# Designing a minibinder against a dienelactone hydrolase domain

The target is a dienelactone hydrolase domain-containing protein from Agaricomycetes.

Target sequence: MRKNIKHTWSGYCFGAPFVMDLCAAGSVVAGALAHPAFIDESHFEKLEGPLLLSCPEDDFTFPHAARRRAEDIMVSRKCTYYFQVFSGVKHGFAVRGDPDIETERWAKEESARGIKEWFDRFTA

Starting binder: SYRERLMRQGRRAFERFERFMDEFDREVEEVLRRGERKTLRRRRVERLEDGVLEIVGEYDGDERTIRFSATFTSKSGDEMILFKMLKIVN

Predicted complex (target, then binder):
């Protein structure tokens, strides 16, 4: 019988609520979201386990005010989190960022590296 | 509404992803039970209301890791990842 199976989840755009639900259920070792959509304060009120958020500065699906509320909730609940906010990129940057534009290439690559290192931290 | 339509598709995508992962996990368990050290890869394409969902699973026998991804491509050709999952089986 296999013991100590560790699994980590990333959710992008409208996949994000489902990853947040898994986190709330205690079902994952660590989670990450990139340019999330359709998440609200209740997702952060129920959050369990480590969460990384990888966000563009200006995002209609998760705007500045929503990011501030999410951080306030996570701080008050003493959650384990890492919040990346990238200037100069927009919704979809982690997947559709243009590698020929330096700012977009850097943010896309840094988002992916940050998520990998976050997961490595909690699966070591 | 647009939100409701996307959330319905997201839910179906998530359910299809979980089912694929359960099936793939059983294949990996058989490889491990037989003592084999090899890479497995499976790919599935499924239709959703506004596009197609591609699910890929890969077992790396050297690292003892399983990786899954689900990518949605809309009818207009816009591609987006919805989920990635990593299992470490050590």
């Amino acid at each position: 019988m296999r013991k100590n199976i560790k699994h980590t989840w990333s959710g992008y755009c409208f996949g994000a609520p489902f990853v947040m639900d898994l986190c709330a259920a205690g079902s994952v070792v660590a989670g990450a979201l990139a340019h999330p959509a359709f998440i609200d304060e209740s997702h952060f009120e129920k959050l369990e386990g480590p969460l990384l958020l990888s966000c563009p500065e200006d995002d209609f699906t998760f705007p500045h005010a929503a990011r501030r509320r999410a951080e306030d909730i996570m701080v008050s609940r003493k959650c384990t989190y890492y919040f990346q906010v990238f200037s100069g990129v927009k919704h979809g940057f982690a997947v559709r960022g243009d590698p020929d534009i330096e700012t977009e290439r850097w943010a896309k690559e840094e988002s992916a590296r940050g998520i990998k290192e976050w997961f490595d931290r909690f699966t070591a | 509404s647009y939100r409701e339509r996307l959330m319905r598709q997201g839910r179906r995508a998530f359910e299809r992803f979980e089912r694929f992962m359960d099936e793939f996990d059983r294949e990996v368990e058989e490889v491990l039970r037989r003592g084999e050290r090899k890479t497995l890869r499976r790919r599935r394409v499924e239709r959703l209301e506004d596009g197609v969902l591609e699910i890929v699973g890969e077992y790396d026998g050297d690292e003892r890791t399983i990786r899954f991804s689900a990518t949605f491509t809309s009818k207009s050709g816009d591609e987006m990842i919805l989920f990635k999952m990593l299992k470490i089986v050590n």

Nothing here was measured in a lab: every structure and outcome is a computational prediction.

## L32->Q

The L32->Q mutant is predicted to bind about as well as the starting design. Position 32, in the binder's first helix, makes no lasting target contact as leucine or glutamine, which probably explains the indifference. The starting design remains the current lead.

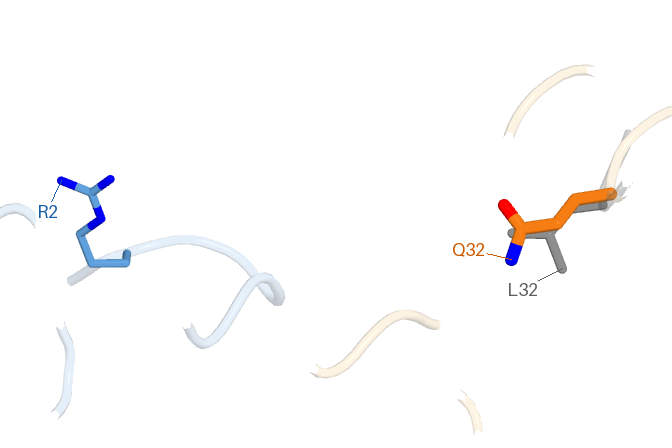
L32->Q near target R2, with the old side chain gray, the new one orange and target residues blue. These views use one predicted model apiece and draw its polar contacts as dashes; the discussion ignores those that don't recur across predictions.

## M80->Y and L82->N

Next come M80->Y and L82->N, which together badly hurt predicted binding. Both sit on the binder's fourth strand, which pairs with a target strand. M80 lies against target C13 and F14, whereas tyrosine touches target V95 instead. L82 touches target F14 and forms a backbone hydrogen bond with target Y12, but asparagine only grazes Y12.

Losing nonpolar cover over target F14 and loosening the strand pairing could both be costly, though neither swap can be blamed alone. Both are dropped.

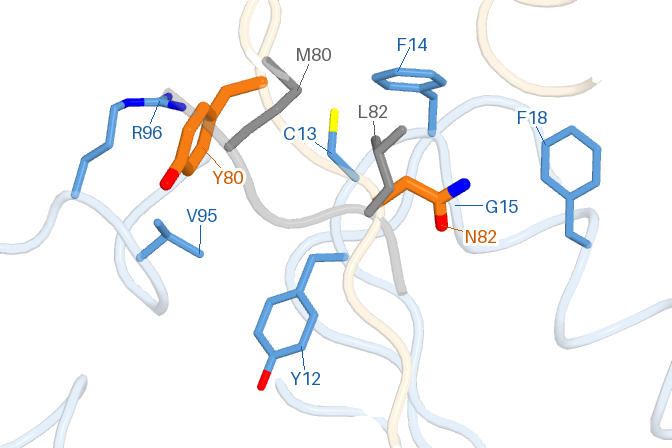
M80->Y and L82->N with target Y12, C13, F14, G15, F18, V95 and R96.

## M7->F and K84->P

For this binder, M7->F with K84->P helps predicted binding. On the first helix, phenylalanine meets the same target residues as M7: P17, F18 and F38.

The bigger rearrangement is on the fourth strand. K84 has a backbone hydrogen bond to target S10 and lies against target Y12, while P84 rests on target H7 and W9. The pose shifts, and the strand pairing slips by one residue: binder I81 replaces L82 opposite target Y12, and binder F83 takes over target S10. Binder E79 gains a backbone hydrogen bond to target F14 and a salt bridge to target R96.

Proline has no backbone NH to donate, so it plausibly disfavors the old pairing, although this mutant cannot separate the swaps. Both are kept, making this the current lead.

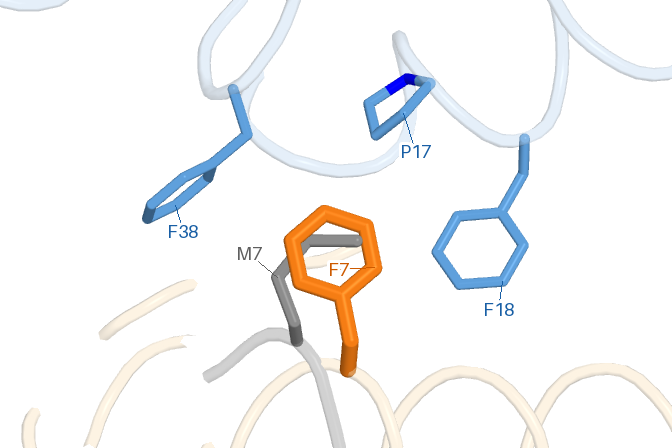
M7->F with target P17, F18 and F38.

## M21->I and E79->D

Against the target, the mutant with M21->I and E79->D is predicted to perform on a par with the current lead. In the first helix, isoleucine keeps methionine's contact with target W9 but loses target H7. Aspartate, though shorter than glutamate, preserves both the backbone bond to target F14 and the salt bridge to target R96. These conservative swaps seem to retain what matters, and neither is adopted.

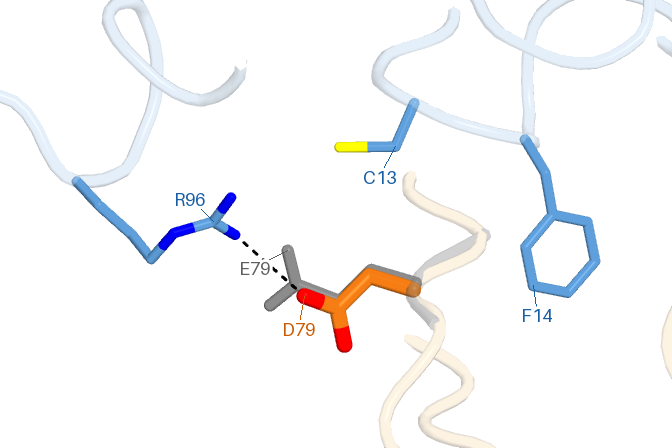
E79->D with target C13, F14 and R96.

## F72->W and M80->K

Predicted affinity after F72->W and M80->K falls far below that of the current lead. F72, on the binder's third strand, only brushes target F14, while M80 nestles against target F14, G15 and F18.

The mutant cannot be placed reliably on the target, so its contacts are unknown. Lysine may bring a charge into a greasy patch, or tryptophan may be too bulky. Both swaps are discarded.

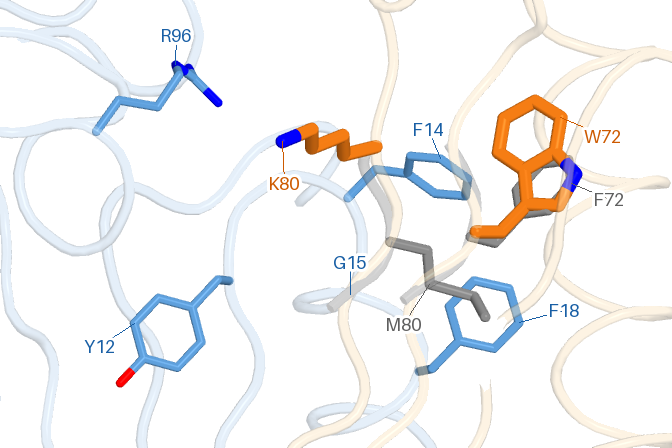
F72->W and M80->K, laid onto the earlier design's pose, with target Y12, F14, G15, F18 and R96.

## R11->M and F14->I

With R11->M and F14->I, the modelled interface binds far worse. Both are in the binder's first helix. Methionine at 11 settles against target F18, which arginine only skims. Binder F14 spans target W9, F18 and L22, but isoleucine reaches only F18.

Removing a broad ring from this aromatic cluster is the likelier cause, though the swaps are not tested apart. The current lead stands.

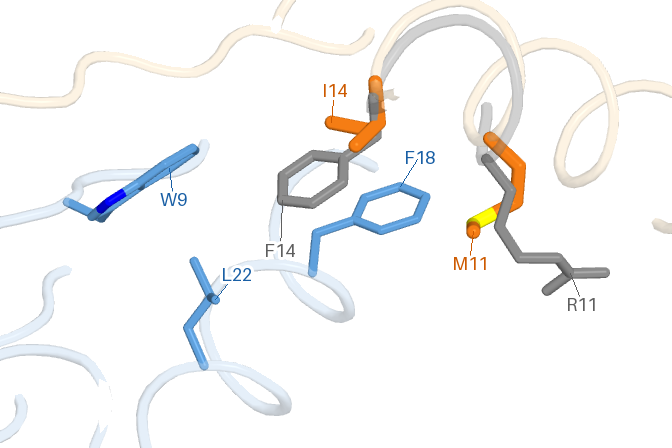
R11->M and F14->I with target W9, F18 and L22.

## M85->R

Now take M85->R, which leaves predicted binding about the same. On the fourth strand, M85 touches target T8 and pairs with its backbone. Arginine keeps that pairing and reaches farther, forming a salt bridge with target D120 and hydrogen bonds to target T123 and the backbone of target F119.

Why no gain? Surface polar contacts compete with water, and pinning down a flexible side chain has a cost, so the effects may cancel. M85 stays.

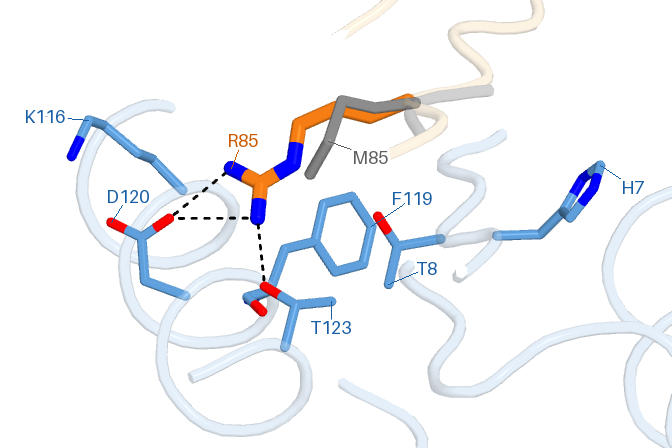
M85->R with target H7, T8, K116, F119, D120 and T123.

## D22->E and F83->R

The combination of D22->E and F83->R is predicted to be binding-neutral. D22, in the first helix, is only just in touch with target R2, and glutamate finds no steady partner. On the fourth strand, arginine preserves F83's backbone pairing with target S10 and its contact with target Y12. Its long aliphatic stem can apparently stand in for the ring. Neither swap is carried forward.

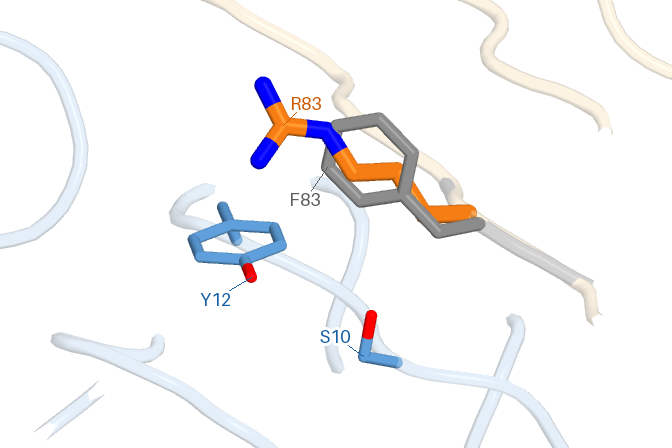
F83->R with target S10 and Y12.

## I81->V and L82->K

The mutant carrying I81->V and L82->K performs far worse than the current lead in the prediction. I81 lies against target Y12 and pairs with its backbone, while L82 covers target W9 and G15. Afterward the pose shifts: valine meets target F14, lysine meets target Y12, and binder E79 loses its bonds to target F14 and R96.

A charged lysine probably suits the nonpolar site by target W9 poorly and may dislodge the strand, but the smaller valine could contribute. Both are dropped.

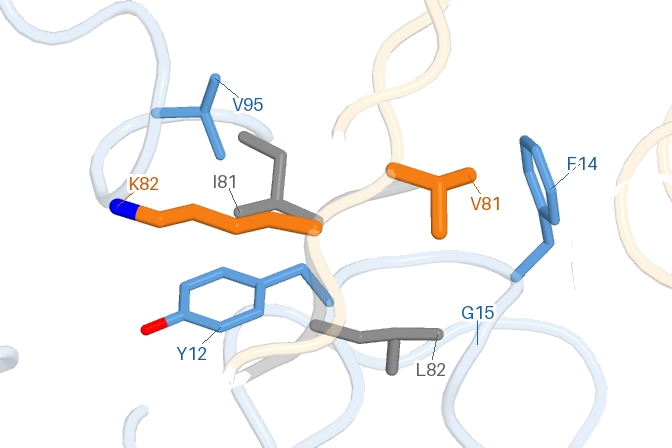
I81->V and L82->K, with the old binder laid onto the new pose, beside target Y12, F14, G15 and V95.

## F68->H

Computed affinity after F68->H stands level with that of the current lead. F68, on the binder's third strand, touches target H7, and histidine gives up that contact. It therefore looks dispensable. The lead is unchanged.

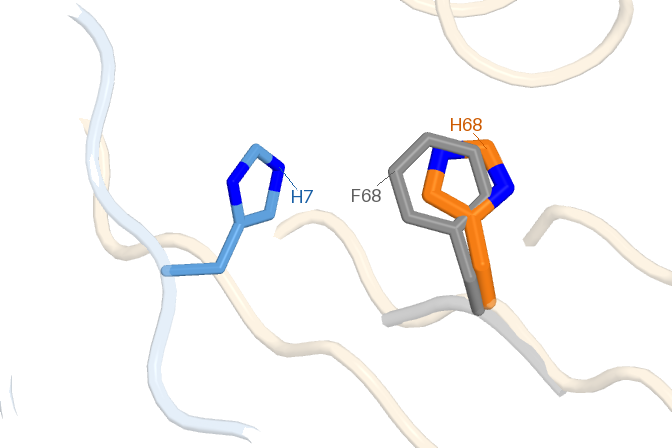
F68->H with target H7.

## L6->F and R26->Y

The mutant with L6->F and R26->Y, both in the first helix, is predicted to bind far worse. Phenylalanine touches target F14 and F38, just as leucine does. Tyrosine removes R26's positive charge from beside the similarly charged target R2 and makes no steady contact itself.

The contacts do not explain so large a drop. Crowding at position 6 is possible but unproven. Neither swap is kept.

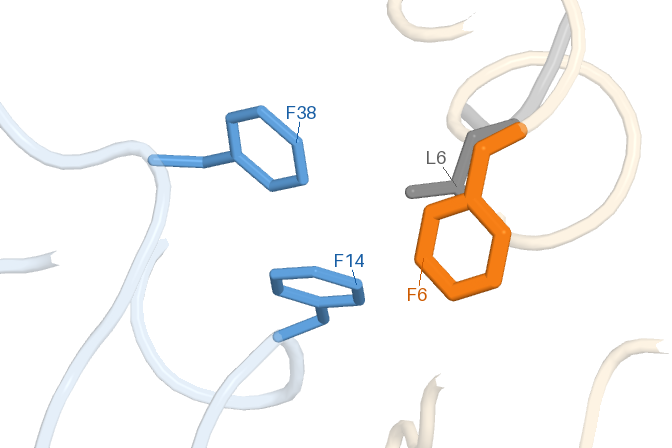
L6->F with target F14 and F38.

## F7->M

Consider F7->M, which restores the original residue and helps predicted binding. Methionine touches target P17, F18 and F38, as phenylalanine does. Nearby, binder R3 gains a salt bridge with target D40 and a hydrogen bond to the backbone of target F38. The flexible methionine may let this end of the helix seat better.

This mutant becomes the current lead. It differs from the start only by K84->P, so the earlier gain can now be credited to the proline.

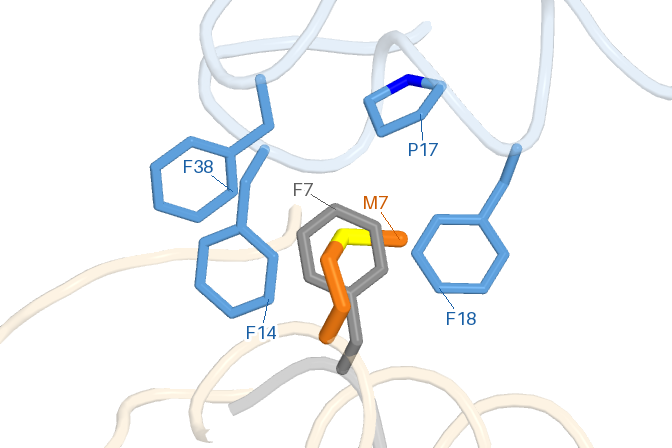
F7->M with target F14, P17, F18 and F38.

## L82->V and F83->R

Together, L82->V and F83->R are neutral for predicted binding. Valine keeps leucine's contacts with target W9 and G15, and arginine again keeps phenylalanine's with target S10 and Y12.

The earlier mutants with asparagine or lysine at 82 fared badly. Each carried another swap, but the pattern suggests that this position needs nonpolar character more than leucine's full size. The current lead stays.

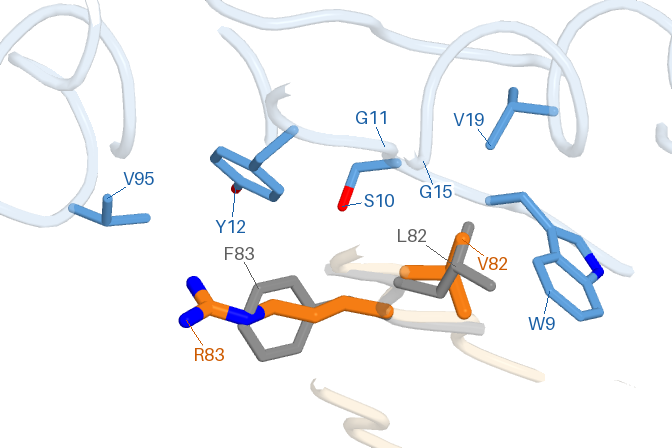
L82->V and F83->R with target W9, S10, G11, Y12, G15, V19 and V95.

## L6->V

The L6->V form is expected to perform as well as the current lead. Valine still reaches target F14 and F38 from the first helix, so a smaller aliphatic side chain seems sufficient. With nothing gained, L6 is retained.

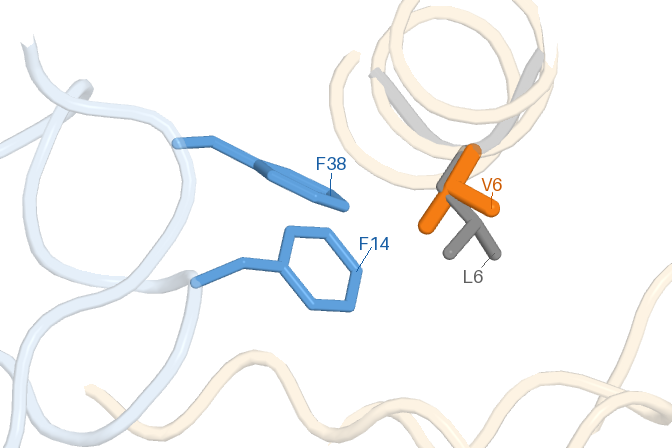
L6->V with target F14 and F38.

## M85->R with M7 restored

Predicted affinity after M85->R is again level with the current lead. Both residues pair with the backbone of target T8, and arginine once more adds contacts with target F119, D120 and T123. Extra contacts evidently need not improve a prediction, and the swap is left out.

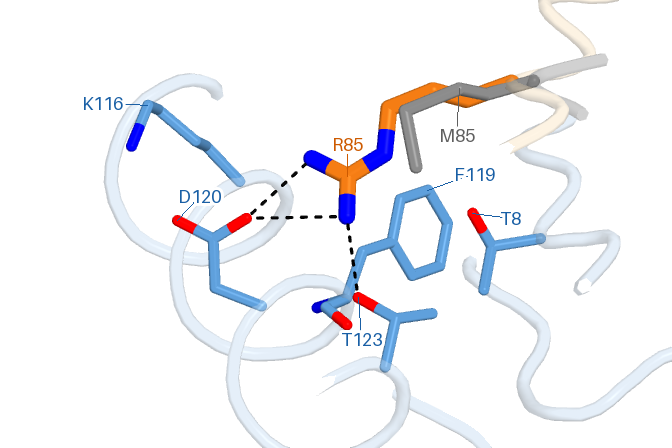
M85->R with target T8, K116, F119, D120 and T123.

## E29->D

For the E29->D mutant, the modelled interface binds no differently. E29, in the first helix, lies against target R2 and forms a salt bridge with it. Aspartate loses the packing but keeps the bridge, so length seems unimportant here. E29 stays.

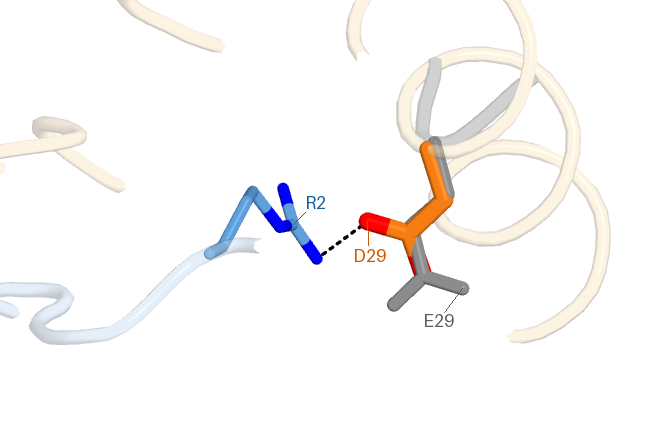
E29->D with target R2.

## What this target wants from a binder

The best design is the starting binder with K84->P alone. Its interface is confidently modelled, and it is predicted to bind far better than the start.

Final binder: SYRERLMRQGRRAFERFERFMDEFDREVEEVLRRGERKTLRRRRVERLEDGVLEIVGEYDGDERTIRFSATFTSKSGDEMILFPMLKIVN

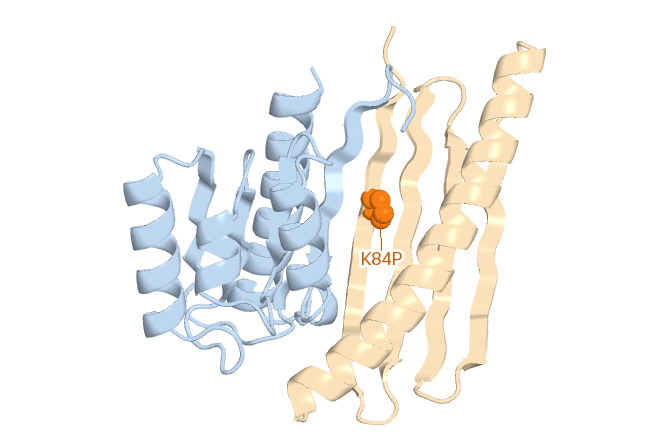
The final complex, with the target pale blue, the binder pale orange and the side chain that differs from the start as orange spheres.

The predictions favor a binder strand whose residues 79, 81, 83, 85, 87 and 89 pair with the backbones of target F14, Y12, S10, T8, K6 and N4, respectively. Proline at binder position 84 appears to select this register while resting on target W9. Positions 83 and 85 pair through their backbones and tolerate arginine.

They also favor nonpolar cover for target W9, F14, F18 and F38. On the strand, that means methionine at 80 and leucine or valine at 82. On the helix, it means leucine or valine at 6, methionine over phenylalanine at 7, and probably an aromatic ring at 14. Around this core, binder R3 meets target D40, and either acidic residue at 29 and 79 meets target R2 and R96.

The predictions argue against polar or charged residues at binder positions 80 and 82, a smaller side chain at 14, and possibly extra bulk at 6 or 72. Each of these warnings comes from paired swaps, so the individual blame remains an inference.